Nanobody design against a Parcubacteria transposase IS200-like protein

The target is a transposase IS200-like domain-containing protein from the Parcubacteria group, possibly one domain of it. All structures and outcomes here are computed predictions, not measurements.

Target sequence: MTRTDIEAKEGLWYWYHNISECYYHIQITVKYRKSLLNPETEKLILMALSGFKERFAIDIHEVGFDKDHLHILCRFLPKYSGGQVIGMIKSITASHIFKFIPTIKKDLWGGEFWTDGYYIATTGGKGNKAVIEQYIRNQGRNKDISQLKLFNI

Starting nanobody: DVQLVESGGGLVQAGGSLRLSCAASGFTFSKWFMYWGRQAPGKGREWVSGITPRGDLAAYASSVKGRFTISRDNAKNTLYLQMNNLKPEDTALYYCVKEKDPDDFSKLFDDDSLYWGQGTQVTVSS

Predicted starting complex, target first:
């Protein structure tokens, strides 16, 4: 039995005893503020994120897109730092975009999709979680992508 | 050991169809993203399609969208590629691809971070 299999069987109990009800709000930005978030790239980003819970025990709860920003509401085990989680998100999402839209690199000098920076903050609890969820949902171009999320991502 | 064995390739006329299969073993198949890649004669490798561990989302290269369908059967540890309306430019060696287990997140972009099968040849005649 692998560690992931153990976590799946005991996942809810393990989550609540090792991670508080507190969520993290993460924000990252497309390199050079390019308008590269569109339905195609957004689908690839969501696809890339959909395996995070099973593979890494990182619970991606909500994803939103706003112009050149990606917004994520998530929880993760204490073994991860916020920087590690952000690094994983940037690396894995960019890899999927470059695999299936390789021409996008023509718009990105240096071959990086995301900027080096990020924003991360705790939401403080369930009340703040609901406020942050609504904020992320109101960020714009996610109607088609949110339907995919509702179908079991 | 990770093993990926492709089958179902062959010679087909333009407009025809083929279904590729990849039998996977040596790992927990349902846990991992799986991909199809291809390499045309004298060209570099390119990504064709990818699918989530649960099989609920898929991605396609623009050159194959609407013609190819990736799927997986996690009970049989098998990855599939249904290829319809084949064109001569689809002629290539098609590979089943699995991500390596990450021991370092920086390695997820490296070609050495992937397991490639032996490939199955698809030849589309005009």
């Amino acid at each position: 039995m692998t560690r992931t299999d153990i976590e799946a069987k005991e996942g809810l109990w393990y989550w609540y005893h090792n991670i508080s009800e507190c969520y993290y709000h993460i924000q990252i930005t497309v390199k050079y503020r390019k308008s590269l978030l569109n339905p195609e790239t957004e689908k690839l980003i969501l696809m890339a994120l959909s395996g995070f819970k099973e593979r890494f025990a990182i619970d991606i709860h909500e994803v939103g897109f706003d112009k050149d920003h990606l917004h994520i509401l998530c929880r993760f085990l204490p073994k991860y730092s916020g920087g590690q989680v952000i690094g994983m998100i940037k690396s894995i999402t960019a890899s999927h975009i470059f695999k299936f839209i390789p021409t996008i690199k023509k718009d990105l000098w240096g071959g990086e999709f995301w900027t080096d920076g990020y924003y991360i903050a705790t939401t403080g609890g369930k009340g703040n979680k609901a406020v942050i969820e609504q904020y992320i949902r109101n960020q714009g171009r996610n109607k088609d992508i949110s339907q995919l999320k509702l179908f079991n991502i | 050991d990770v093993q990926l064995v492709e089958s179902g390739g062959g010679l087909v006329q333009a407009g025809g169809s083929l279904r590729l299969s990849c039998a996977a073993s040596g790992f927990t198949f349902s846990k991992w993203f799986m991909y199809w890649g291809r390499q045309a004669p004298g060209k570099g490798r390119e990504w064709v399609s990818g699918i989530t561990p649960r099989g609920d989302l898929a991605a396609y290269a623009s050159s194959v969208k609407g013609r190819f369908t990736i799927s997986r059967d996690n009970a049989k540890n098998t990855l599939y590629l249904q290829m319809n309306n084949l064109k001569p430019e689809d002629t290539a060696l098609y590979y089943c691809v699995k991500e390596k287990d990450p021991d370092d997140f920086s390695k997820l972009f490296d070609d050495d971070s992937l397991y490639w099968g032996q490939g199955t040849q698809v030849t589309v005649s005009s």

Numbering runs sequentially along each chain, without an antibody scheme. The nanobody sits on a helical surface. Its F33, Y35, W47 and CDR2 cover the patch around target M47, H96 and F100, while CDR3 reaches target F56, M88 and I92. Binder R54, K65 and E99 form salt bridges with target E54, E40 and R55, respectively. Each candidate mutates the incumbent, the best design so far.

Candidate 1 changes L to A at position 57 and A to E at position 59. Both CDR2 residues rest on target M47, and A59 also meets target F100. Following these mutations, the binder is predicted to bind far less tightly. No reliable pose emerges. Shortening the leucine and placing a charge against a nonpolar patch could each be costly.

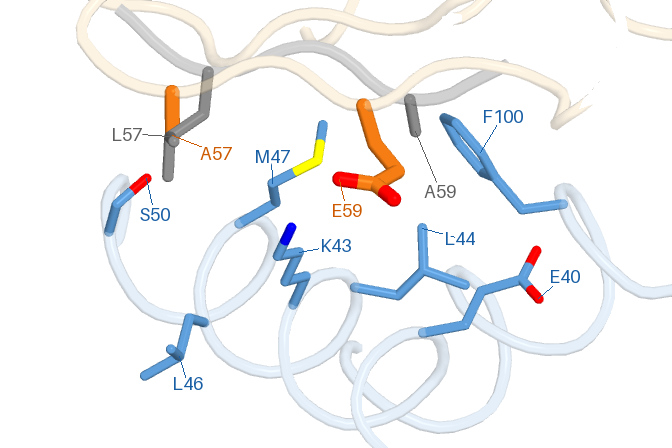
Mutations at binder positions 57 (L to A) and 59 (A to E) near target M47 and F100, with old side chains gray, new ones orange and target residues blue. Only one of the repeated predictions is pictured each time, with dashes for its possible hydrogen bonds; the description keeps to bonds found in a majority of the models.

Candidate 2 changes G to P at position 50 and I to V at position 51. Both graze target M47, and G50 also brushes target F100. For this variant, predicted affinity declines sharply. P50 presses on both target residues, but binder A59 loses them and binder Y35 loses target K99. Proline may crowd its neighbours off the surface.

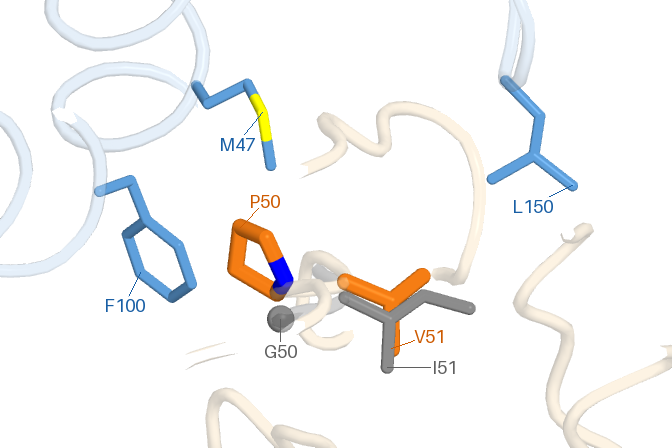
G to P at position 50 and I to V at position 51, near target M47 and F100.

Candidate 3 changes T to R at position 52 and A to G at position 59. Both original residues contact target M47, with A59 also against target F100. Compared with the incumbent, the pair produces much looser predicted binding. The placement is uncertain. Arginine may be too large here, and glycine removes a packing methyl group.

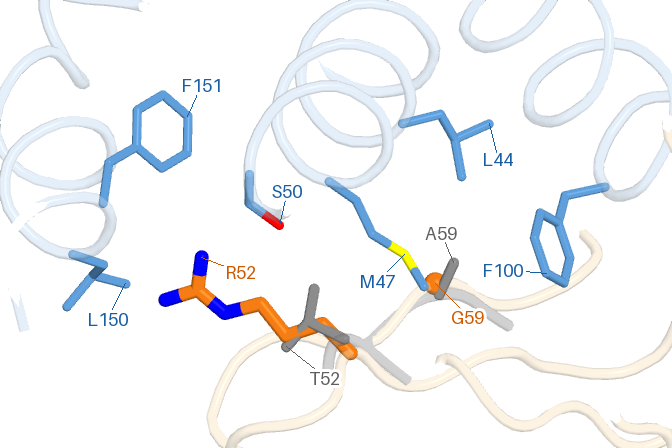
T to R at position 52 and A to G at position 59, near target M47 and F100.

Candidate 4 changes A to M at position 59 and F to Y at position 105. A59 lies against target M47 and F100, and F105 in CDR3 against target Y80 and M88. The binder is expected to bind less tightly. M59 adds target L44 and H96, Y105 switches to target F56, and binder T52 loses target M47. The longer methionine may displace CDR2, though either mutation could be responsible.

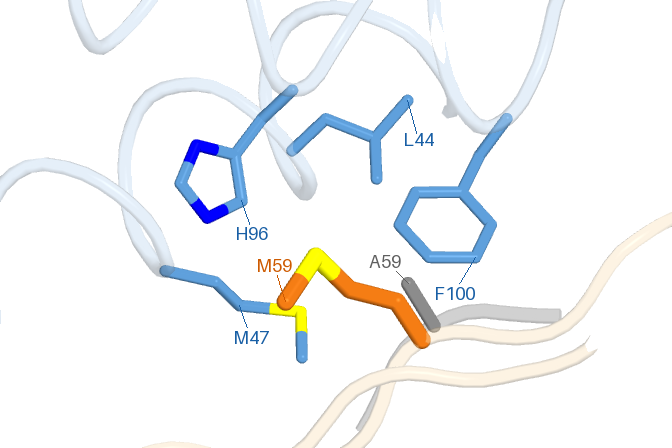
A to M at position 59, among target L44, M47, H96 and F100.

Candidate 5 changes F to G at position 33 and L to G at position 108. F33 in CDR1 spans target M47, A48, G51, R55 and H96, while L108 meets target I92. Predicted affinity falls steeply. The complex has no dependable pose, plausibly because two large hydrophobic side chains are gone.

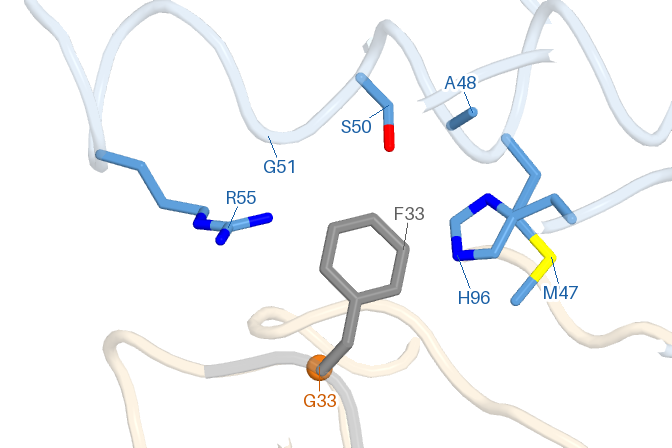
F to G at position 33 near target M47, G51 and H96, with the variant laid onto the earlier design's pose.

Candidate 6 changes G to S at position 50 and D to Y at position 56. G50 skims target M47 and F100, while D56 has no consistent contact. Against the incumbent, these mutations give looser predicted binding. The nanobody sits differently, with S50 making no lasting contact and Y56 grazing target H61. As with proline, position 50 may lack room for a side chain.

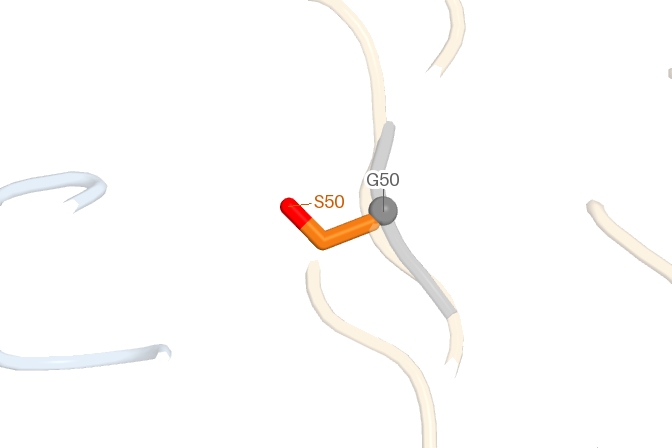
G to S at position 50, with the old binder laid onto the new pose and no target residue close enough to draw.

Candidate 7 changes D to Y at position 56 and F to Y at position 105. D56 makes no regular contact, and F105 rests on target Y80 and M88. The binder is predicted to hold the target far less tightly. No trustworthy pose is available to explain why.

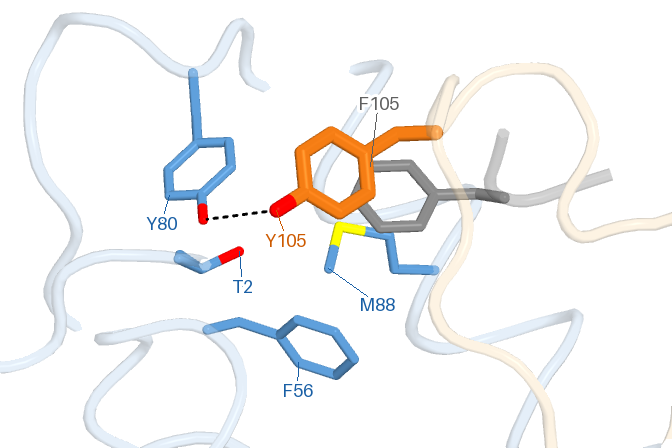
F to Y at position 105, near target F56, Y80 and M88.

Candidate 8 changes P to D at position 53 and A to K at position 58. P53 has no stable contact, and the backbone of A58 hydrogen-bonds to target K43. For this variant, predicted affinity improves, and both mutations carry forward. K58 keeps the backbone bond and D53 brushes target E54. Binder F33 loses target A48, and binder R54 loses its salt bridge. These contacts do not explain the gain.

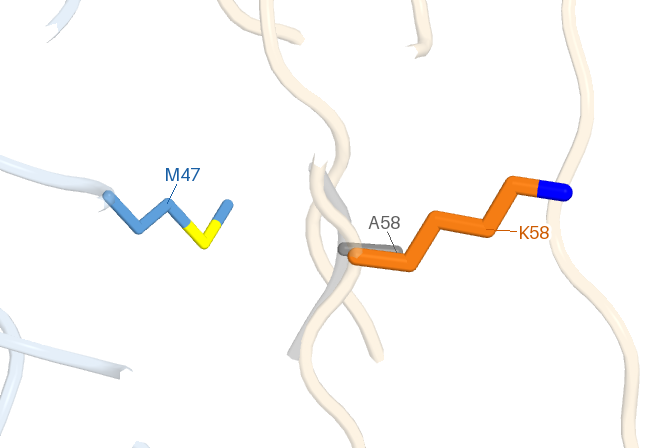
A to K at position 58, near target M47.

Candidate 9 changes F to L at position 33 and L to V at position 57. In the new incumbent, F33 covers target M47, G51 and H96, and L57 meets target M47. The pair produces much looser predicted binding. L33 loses target G51, while V57 touches target K43 and M47. A flat ring may suit the surface over that glycine better than a branched chain.

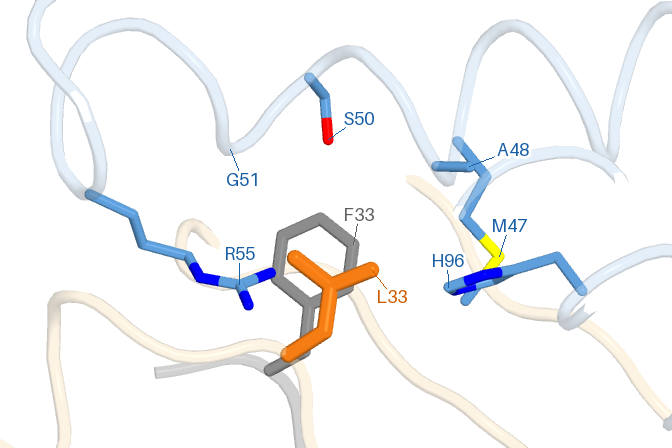
F to L at position 33, near target M47, G51 and H96.

Candidate 10 changes G to Y at position 50 and I to V at position 51. Both lightly touch target M47, and G50 also skims target F100. The binder is expected to bind far less tightly. The pose shifts, putting Y50 on target L46 and leaving V51 without a regular partner. This again suggests little space at position 50.

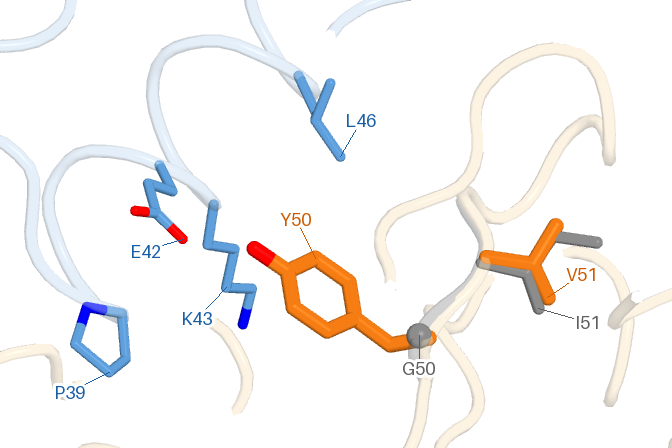
G to Y at position 50 and I to V at position 51 near target K43 and L46, with the old binder laid onto the new pose.

Candidate 11 changes D to F at position 53 and F to R at position 105. D53 grazes target E54, and F105 lies on target M88. Modelled affinity declines sharply. F53 settles on target G51 and E54, and R105 keeps target M88. However, binder F33 loses target H96, and binder Y35 and E99 lose their packing and salt bridge with target K99. The new side chains may pull the centre of the interface out of alignment.

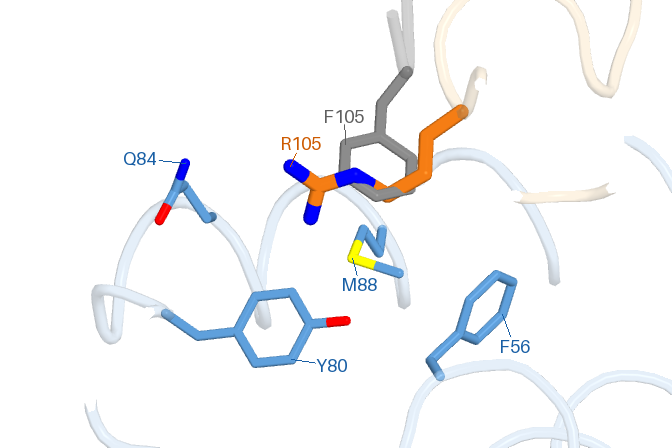
F to R at position 105, near target F56, Y80 and M88.

Candidate 12 changes F to L at position 33 and A to V at position 59. F33 contacts target M47, G51 and H96, and A59 contacts target M47 and F100. Relative to the incumbent, predicted binding is looser. L33 keeps only target M47, while V59 adds target K43 and L44. Binder Y35 trades target K99 for M47, and binder K31 and L57 gain target E54 and K43, respectively. These additions apparently cannot replace the ring's fit.

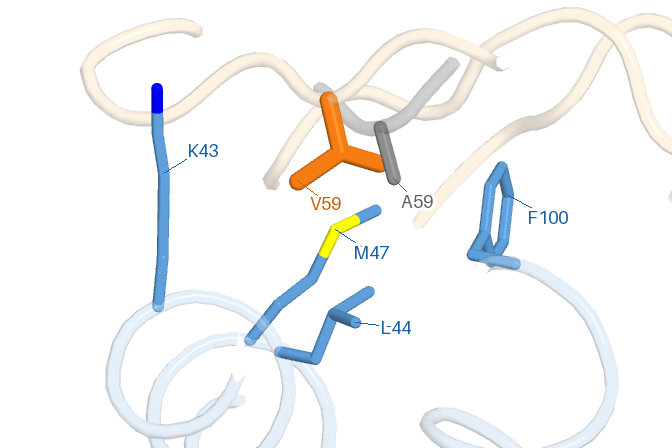
A to V at position 59, among target K43, L44, M47 and F100.

Candidate 13 changes Y to Q at position 35 and I to L at position 51. Y35 hydrogen-bonds to target H96 and nestles against target H96, K99 and F100, while I51 brushes target M47. The binder is predicted to bind much less tightly. Its position cannot be established. Glutamine can hydrogen-bond, but probably cannot replace the aromatic surface.

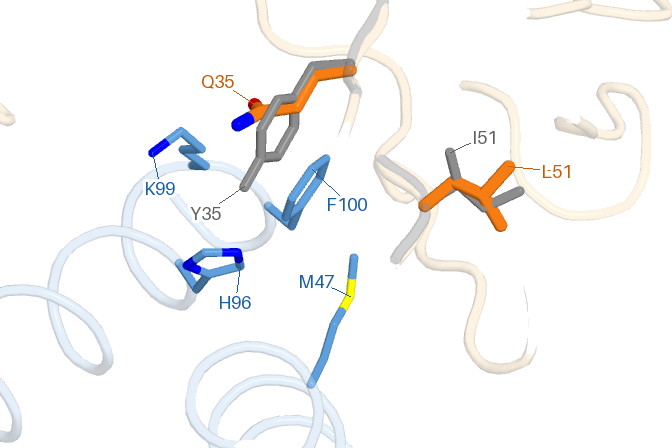
Y to Q at position 35 and I to L at position 51 near target M47, H96, K99 and F100, with the variant laid onto the earlier design's pose.

Candidate 14 changes L to V at position 57 and A to V at position 59. Both rest on target M47, and A59 also on target F100. Predicted affinity drops steeply, and no convincing pose forms. Both valines are hydrophobic, so shape may matter as much as oiliness around target M47.

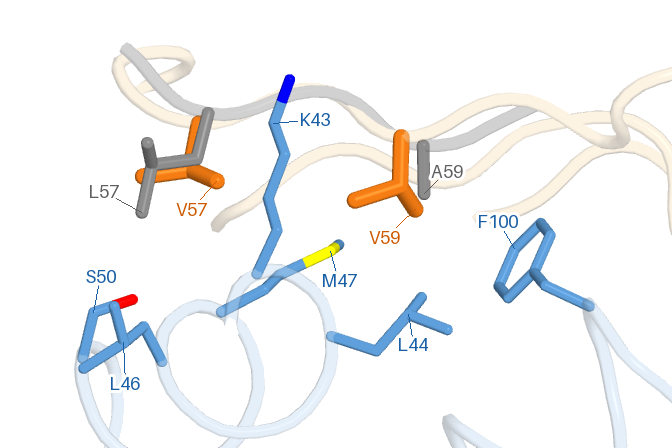
L to V at position 57 and A to V at position 59, near target K43, M47 and F100.

Candidate 15 changes D to Y at position 53 and L to I at position 108. D53 skims target E54, and L108 meets target I92. Together they produce far looser predicted binding than the incumbent. Y53 lies on target G51 and E54, and I108 retains target I92. The contacts offer no clear cause, although both rings tried at position 53 accompany large losses.

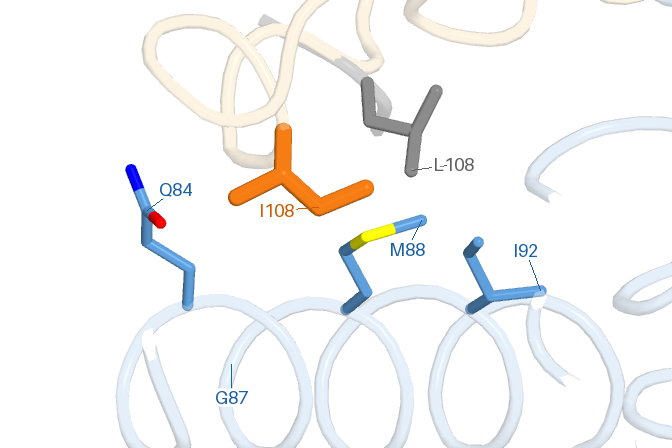
L to I at position 108 near target M88 and I92, with the old binder laid onto the new pose.

Candidate 16 changes F to Y at position 105 and L to Y at position 114. F105 touches target M88, while L114 has no persistent contact. Following these mutations, the binder is predicted to bind more tightly, and both are kept. Y105 spans target F56, M88 and I92. Y114 hydrogen-bonds to and lies against target K99, which loses its salt bridge with binder E99. Binder L108 gains target S95, and binder F109 gains target A94 and F98. Tyrosine suits lysine, offering a ring for its carbon chain and a hydroxyl for its amine. Since Y105 also appears in candidates 4 and 7, Y114 may be the difference, but neither is tested alone.

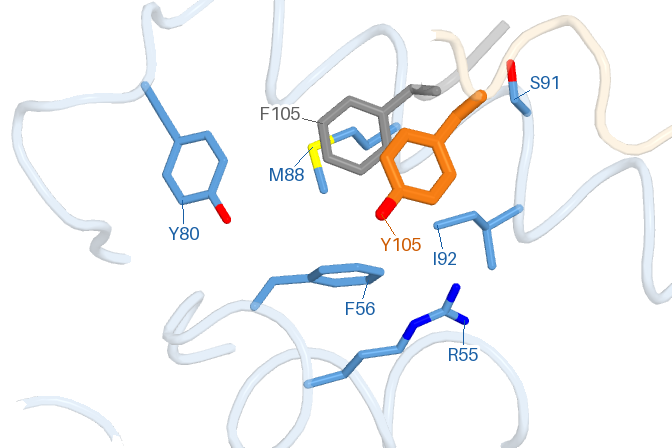
F to Y at position 105, near target F56, M88 and I92.

Candidate 17 changes T to S at position 52 and S to G at position 113. T52 presses on target M47, while S113 makes no steady contact. Predicted affinity improves, and this variant becomes the incumbent. S52 only grazes target M47 and S50, and G113 still has no partner. Binder F109 gains target S91 as binder L108 loses target S95. The smaller residues may let the loops settle, though the contacts do not establish this.

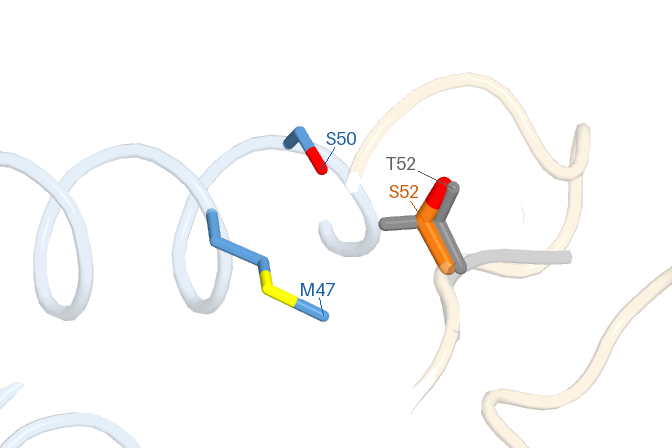
T to S at position 52, near target M47 and S50.

Candidate 18 changes D to V at position 53 and E to Q at position 99. D53 brushes target G51 and E54, and binder E99 forms a salt bridge with target R55. Compared with the incumbent, predicted binding is looser. V53 grazes target E54, and Q99 holds target R55 by a hydrogen bond. Binder Y35 regains its hydrogen bond to target H96, binder R54 its salt bridge to target E54, and binder L108 picks up target S91. Losing the charge pair with the arginine may outweigh these, though V53 could contribute.

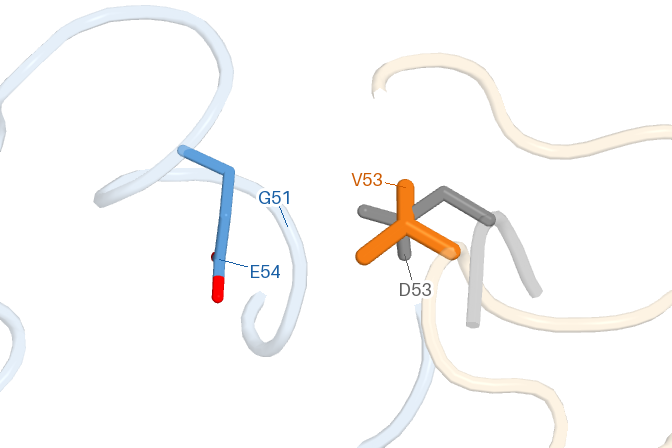
D to V at position 53, near target G51 and E54.

The overall best is candidate 17, carrying S52, D53, K58, Y105, G113 and Y114. It is predicted to bind far more tightly than the starting design, with a confidently modelled interface.

Final nanobody: DVQLVESGGGLVQAGGSLRLSCAASGFTFSKWFMYWGRQAPGKGREWVSGISDRGDLKAYASSVKGRFTISRDNAKNTLYLQMNNLKPEDTALYYCVKEKDPDDYSKLFDDDGYYWGQGTQVTVSS

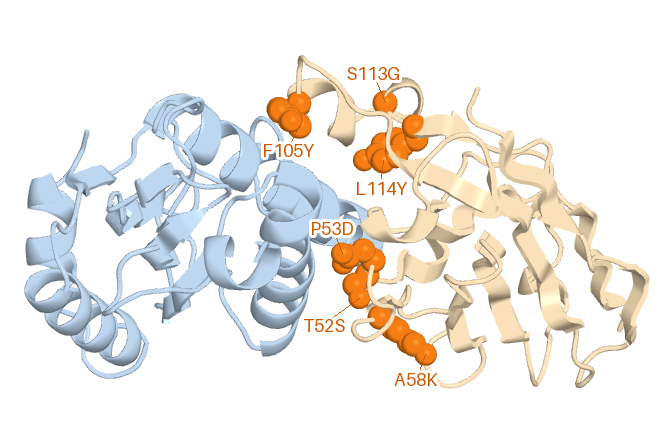
The whole final complex, with the target pale blue, the binder pale orange and side chains that differ from the start as orange spheres.

For this target, the predictions favor an aromatic centre, with binder F33 over target M47, G51 and H96, and binder Y35 against target H96, K99 and F100. Around target M47, they favor a close fit from leucine at binder position 57, alanine at 59, glycine at 50 and a small serine at 52.

In CDR3, the favored design places binder Y105 and L108 on the hydrophobic patch at target M88 and I92, F109 along target S91 to F98, and Y114 on target K99. It also keeps binder E99 paired with target R55 and binder K65 with target E40.

The predictions argue against shrinking the central rings, adding a side chain at binder position 50, replacing A59, shortening L57, or putting hydrophobic residues at 53. Because every mutation is tested in a pair, each single-position preference remains an inference.